The target is a minor capsid protein from Thermoactinomycetaceae, possibly a single domain of it.

Target sequence: MSYRFKPNRVGLSRFRNALFSGVIAGTEKMLSLSNENVPLDEGTLLRSGVASFSESKLSGCVSYNTPYARRLHEHPEYRFQQGRKGKWLEDTTKQKQNEIVKTVQQTIKGNV

Starting minibinder sequence: QIIADLSLLNAKDKDFEDSGDSDSVAYIQAFFELYKKVEPAKSSEEMEKIVKDAIKKAGKEKKKLYKELRDILFEEE

All structures and effects on binding described here are computed, and are best read as plausible estimates rather than measurements.

## Mutant 1

L6->F/S19->A improves predicted binding over the starting design. On the binder's first strand, F6 keeps the backbone hydrogen bond to target G60 and the packing against V23, and trades target G26 for M30, I100 and V104. The larger ring probably fills this hydrophobic patch better. In helix 1, A19 replaces a hydrogen bond to target N98 with packing and a backbone hydrogen bond to Q97. Neither substitution can be credited alone. Both are kept, and this mutant becomes the reference, the best design so far, on which further mutants are built and judged.

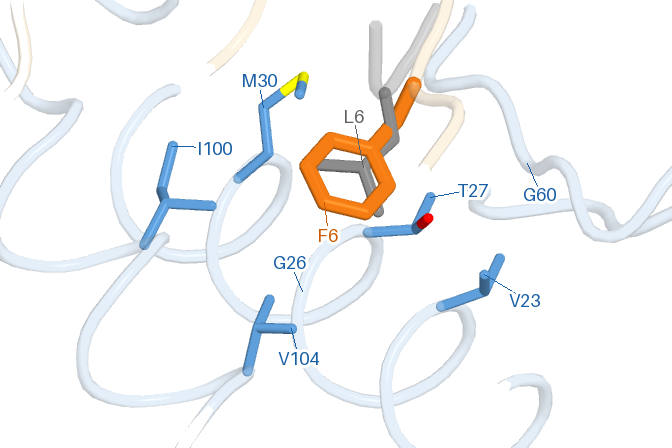
L6->F among target V23, M30, G60, I100 and V104, with the old side chain gray, the new one orange and the target's residues blue. The close-ups each come from a single predicted structure, whose polar contacts are dashed; only those that persist from model to model count as bonds in the text.

## Mutant 2

The predicted effect of D5->T/Y27->M is negative. Position 5 only grazes the target with either side chain. In helix 2, Y27 lies against target Q105, I108 and K109, whereas M27 retains only Q105. The slimmer methionine presumably covers less of this helical surface, and the reference is retained.

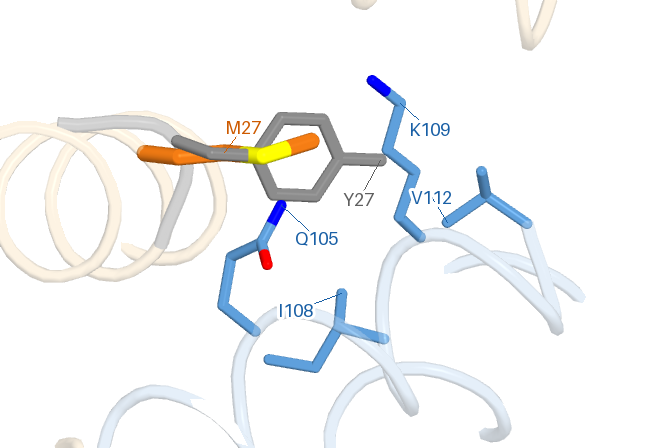
Y27->M beside target Q105, I108, K109 and V112.

## Mutant 3

D23->P is predicted to weaken binding and is discarded. Neither side chain at this loop position holds a steady contact, but the neighboring binder residues G20 and D21 lose their backbone hydrogen bonds to target N98. Proline restricts the backbone and may disturb the loop that presents them.

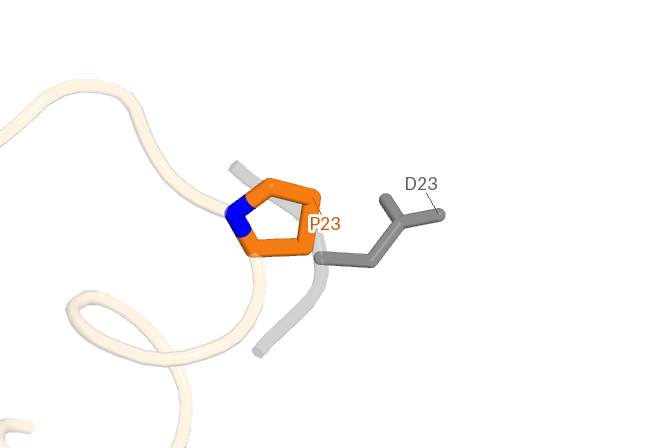
D23->P, with no target residue near enough to be drawn.

## Mutant 4

S7->V/L9->E/L73->Y is expected to be a weaker binder and is not kept. Position 7 remains peripheral. L9 packs against target K57 and L58, while the charged E9 finds no lasting partner. In helix 4, Y73 keeps target F15 but exchanges G11 for R14 and A18. The loss of nonpolar packing at position 9 is a plausible cause, though it is not isolated.

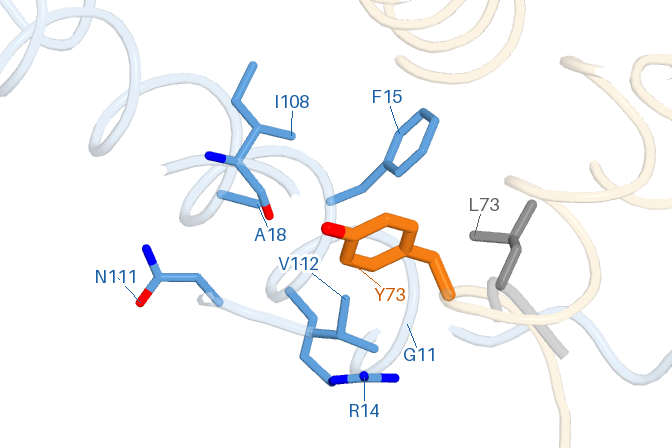
L73->Y near target G11, R14, F15 and A18.

## Mutant 5

With L65->I, predicted binding is improved. This helix 4 position has no steady contact with the target before or after, so the contacts do not explain the gain; an effect on the binder's own packing is possible. The mutant becomes the reference.

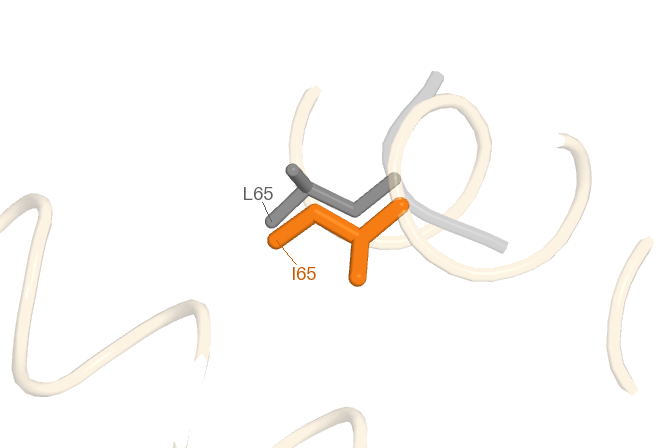
L65->I, with no target residue within drawing range.

## Mutant 6

Predicted binding is greatly reduced by I2->V/I3->L/F31->Y. V2 preserves the backbone pairing with target Y64 and gains A69, but no longer packs against the rings of Y64 and W88. L3 adds target S63 to C61. Y31 keeps the contacts of F31 and hydrogen bonds to the backbone of target F15. A shortened side chain at position 2 or a hydroxyl in nonpolar surroundings could account for the result, and all three substitutions are dropped.

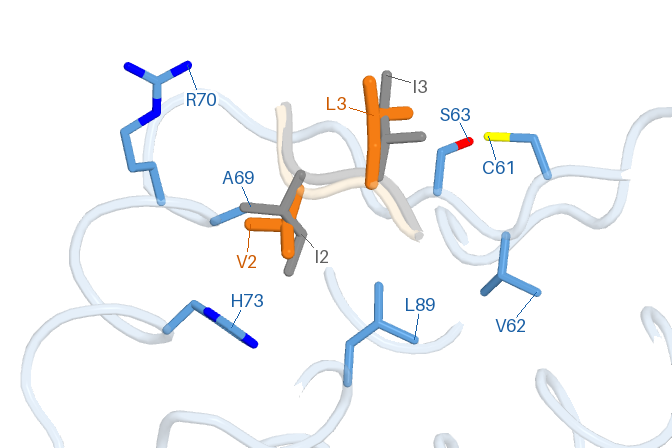
I2->V/I3->L near target C61, S63, A69, R70, H73 and L89.

## Mutant 7

I28->R/E39->K/E75->L has a strongly negative predicted effect, leaving the reference in place. The mutant cannot be positioned reliably on the target, so only the earlier contacts offer clues. I28 packs against target V101, V104 and Q105, a largely nonpolar site that probably suits arginine poorly. E39 forms a salt bridge with target R16, which lysine could turn into repulsion. E75 makes only marginal contact.

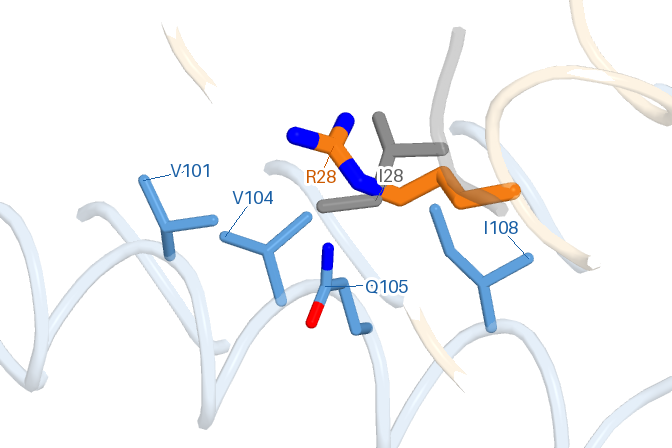
I28->R with target V101, V104, Q105 and I108.

## Mutant 8

L73->K is predicted to weaken binding greatly and is rejected. L73 rests on target G11, L12 and F15, whereas K73 merely brushes R14. This single substitution suggests that the site favors a hydrophobic side chain over a positive charge next to an arginine.

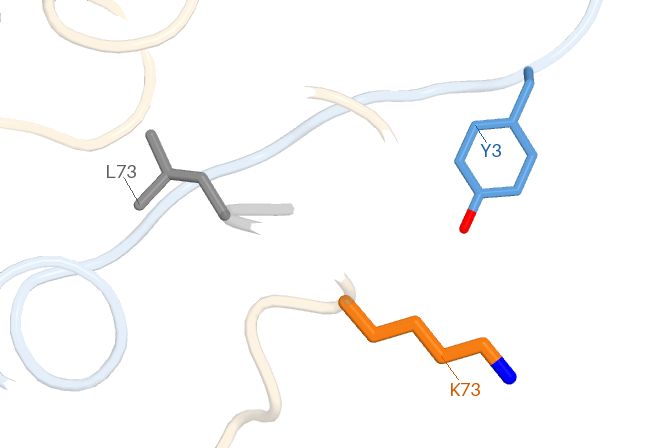
L73->K, with the old binder laid onto the new pose and target Y3 drawn.

## Mutant 9

F31->W/L73->S/F74->I is expected to be a much weaker binder and is set aside. No dependable binding mode emerges. In the reference, F31 sits among target F15, L19, I108 and V112, where tryptophan may be too bulky. Serine would give up much of the nonpolar surface of L73, and isoleucine removes the ring with which F74 meets target F5. Their shares of the loss cannot be separated.

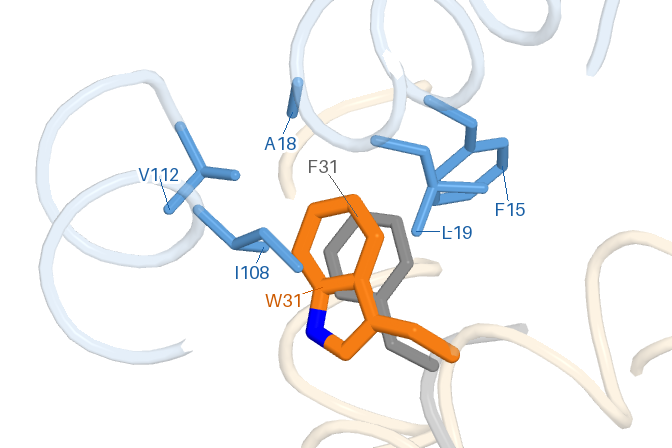
F31->W among target F15, A18, L19, I108 and V112.

## Mutant 10

F74->Q reduces predicted binding, so F74 stays. On the binder's second strand, Q74 still touches target F5 and adds a hydrogen bond to Y3. Elsewhere, binder L8 loses its backbone pairing with target L58. The new polar contact apparently does not compensate for the loss of phenylalanine.

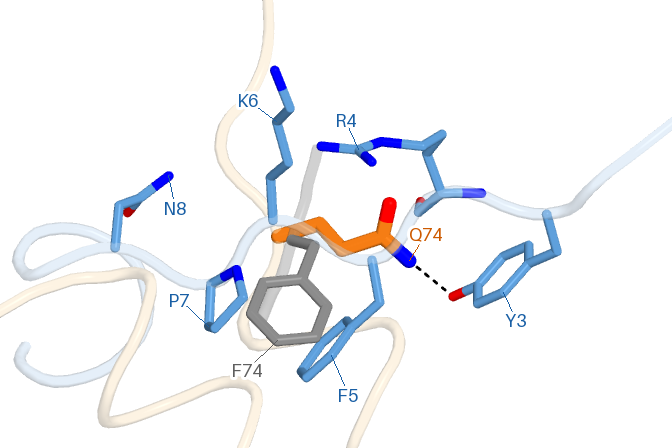
F74->Q beside target residues Y3 to N8.

## Mutant 11

I28->Y/M47->F/E48->I is predicted to strengthen binding. The binder shifts on the target, and position 28 moves from target V101, V104 and Q105 to F15, L19 and I108, a hydrophobic cluster that should suit an aromatic ring. In helix 3, F47 keeps target L12 and adds P7 and R9, while position 48 moves from target F5 to Y3. Binder A19 loses its contacts with target Q97, which now hydrogen bonds to binder D15. The gain belongs to the three substitutions together, and all enter the new reference.

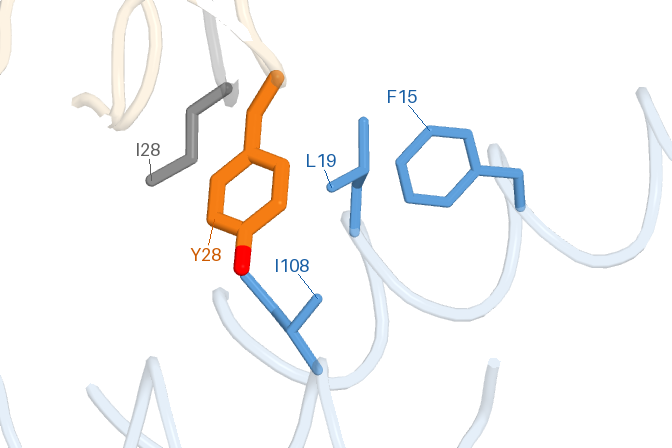
I28->Y with target F15, L19 and I108, the old binder laid onto the new pose.

## Mutant 12

For V51->I/E75->D, predicted binding is sharply reduced. Position 51 in helix 3 stays out of steady contact with the target. D75 retains the backbone pairing with target K6 and the packing against K6 and N8, and even adds a hydrogen bond to N8. These contacts do not account for the loss. Neither substitution is kept.

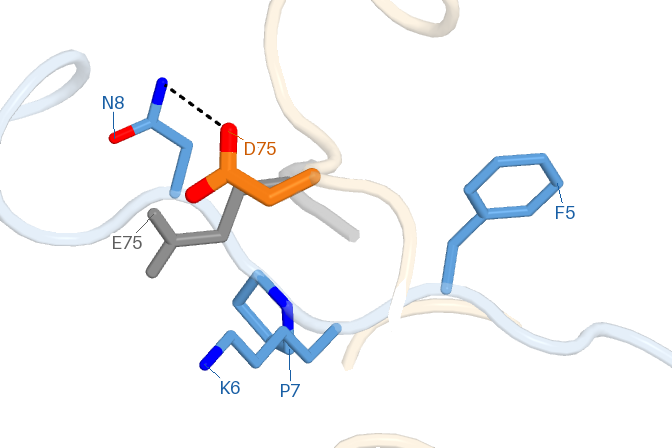
E75->D beside target F5, K6, P7 and N8.

## Mutant 13

The predicted effect of F16->T/F47->V/V51->E is strongly negative, and the reference stands. F16 in helix 1 packs against target V101, V104 and Q105, none of which T16 holds. V47 keeps target P7 but loses R9 and L12. Removing two large rings probably leaves both patches poorly covered. E51 makes no steady contact, although its charge might unsettle the binder's fold.

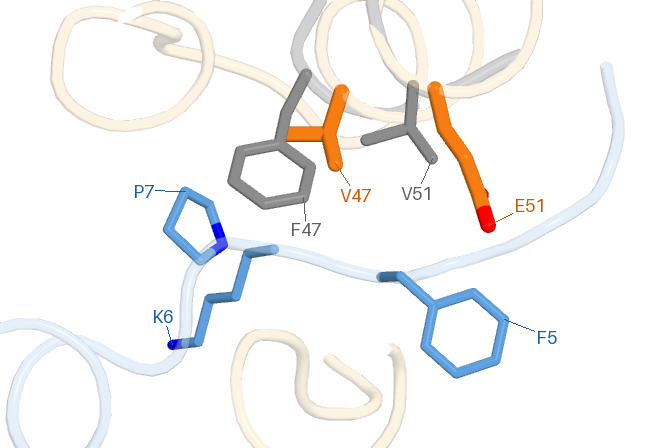
F47->V/V51->E near target F5, K6 and P7, with the old binder laid onto the new pose.

## Mutant 14

I2->L/F6->A/D21->R is expected to bind far more weakly and is discarded. Its placement on the target is uncertain. Leucine changes the shape that I2 presents to target Y64, R70, H73, W88 and L89, and alanine removes the ring lying on target V23 and V104. Arginine reverses the charge of D21, which forms a salt bridge with target K109. Any of these could contribute.

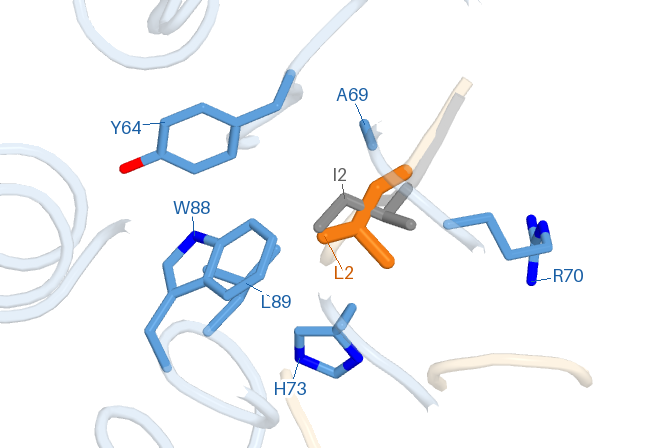
I2->L among target Y64, R70, H73, W88 and L89.

## Mutant 15

F74->H greatly reduces predicted binding and is not adopted. H74 loses the contact with target F5, and binder S44, I72 and E75 lose packing against target P7, F15 and K6, respectively. Together with F74->Q, this suggests that the position favors a nonpolar ring, and that aromaticity alone is insufficient.

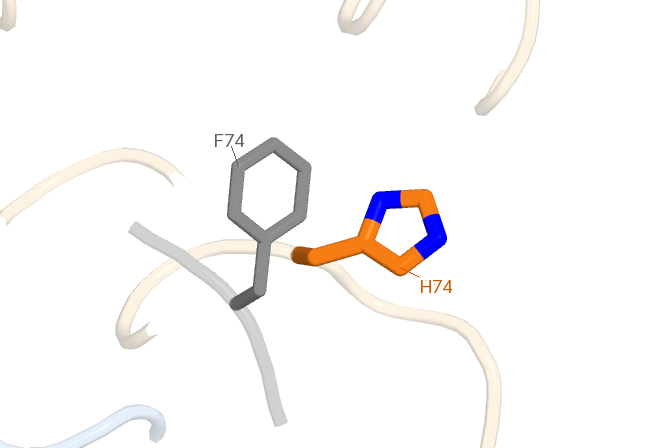
F74->H, with the old binder laid onto the new pose and no target residue close enough to be drawn.

## Mutant 16

A large negative effect is predicted for D15->L/D23->I/A41->E, so the reference is unchanged. The mutant has no well-defined position on the target. Nonpolar side chains cannot reproduce the hydrogen bond from D15 to target Q97 or the salt bridge from D23 to target K109. A41 bonds to target R9 through its backbone, making the role of glutamate harder to infer.

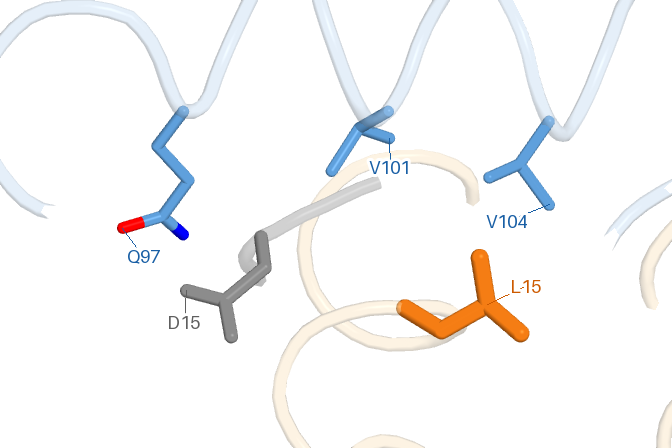
D15->L near target Q97, V101 and V104, with the mutant laid onto the earlier design's pose.

## Mutant 17

F6->I/F16->Y/E77->D is predicted to be a much weaker binder and is rejected. Again, the complex is too uncertain to assign new contacts. Isoleucine may fit less well than F6 against target V23 and V104, tyrosine adds a hydroxyl where F16 meets target V101, V104 and Q105, and aspartate shortens the side chain that touches target K6. Even these conservative substitutions appear poorly tolerated in combination.

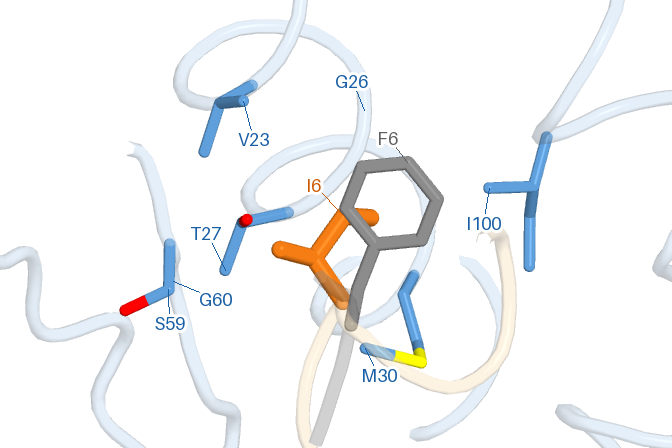
F6->I near target V23, M30, G60 and I100.

## Mutant 18

With Y28->V, predicted binding is much reduced, and Y28 is retained. The binder shifts again: V28 leaves target F15, L19 and I108 for V104 and Q105, close to where I28 lay. Binder L8 also loses its backbone pairing and packing with target L58. This single substitution suggests that the large ring helps hold the arrangement of the reference.

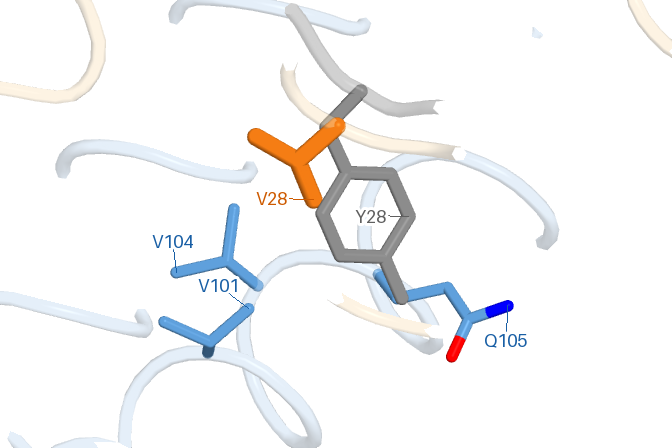
Y28->V with target V101, V104 and Q105, the old binder laid onto the new pose.

## Mutant 19

The predicted effect of I3->V/D21->S/V25->A is positive. V3 packs against target S63 as well as C61, and valine generally suits a strand. S21 stays on target Q105 but gives up the salt bridge to K109, while binder S22 gains a hydrogen bond to Q105. Position 25 has no steady contact in either form. With contacts both gained and lost, the source of the improvement is unclear. All three substitutions are carried forward.

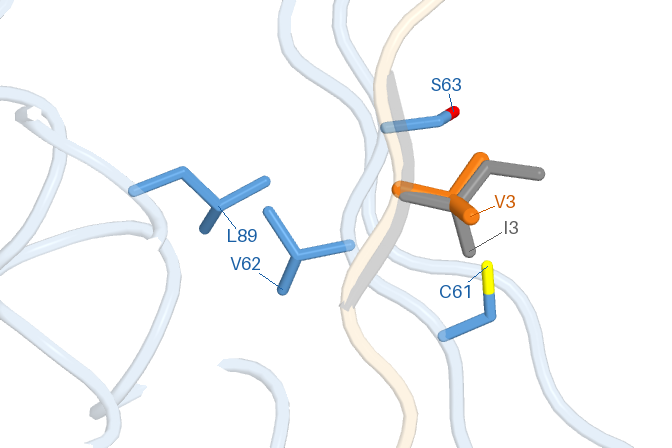
I3->V beside target C61, V62, S63 and L89.

## The final design and what the target favors

Mutant 19 is the best design overall. It carries I3->V/L6->F/S19->A/D21->S/V25->A/I28->Y/M47->F/E48->I/L65->I, has a confidently modelled interface, and is expected to be a much stronger binder than the starting design.

Final sequence: QIVADFSLLNAKDKDFEDAGSSDSAAYYQAFFELYKKVEPAKSSEEFIKIVKDAIKKAGKEKKKIYKELRDILFEEE

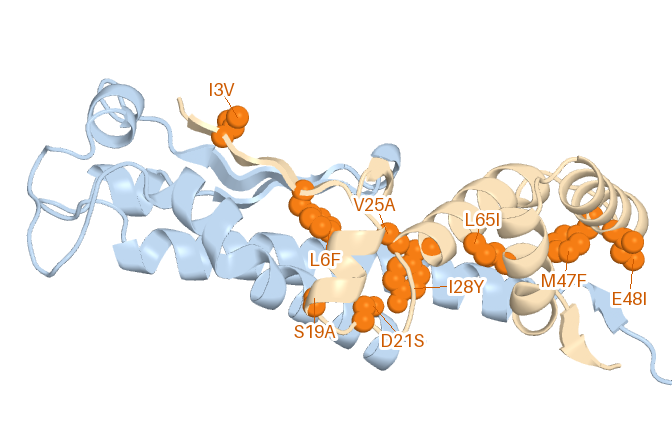
The final complex, with the target pale blue, the binder pale orange and the side chains that differ from the start as orange spheres.

The predictions favor a binder that pairs its backbone with two stretches of the target. Binder I2, A4, F6 and L8 pair with target Y64, V62, G60 and L58, and binder L73, E75 and E77 with target N8, K6 and R4. Nonpolar side chains accompany this pairing: I2 against target Y64 and W88, F6 against V23 and V104, and phenylalanine at position 74 against target F5.

On the target's helices and nearby residues, the predictions favor large, mostly aromatic side chains. Binder Y28 covers target F15, L19 and I108, binder F31 covers L12, F15, R16 and L19, binder F47 covers P7, R9 and L12, and binder F16 rests on V101. Polar contacts complete the interface, with binder D15, S22 and D23 meeting target Q97, Q105 and K109. Single substitutions support Y28, L73 and F74 most directly, along with I65 away from the interface; most other preferences are inferred from combined changes.

The predictions disfavor a small side chain in place of Y28, lysine at position 73, polar replacements for F74 and proline at position 23. Less certainly, they argue against shrinking the binder's other interface rings or adding charge to its hydrophobic contacts. An extra hydrogen bond is no assurance of better predicted binding, particularly where it comes at the cost of nonpolar packing.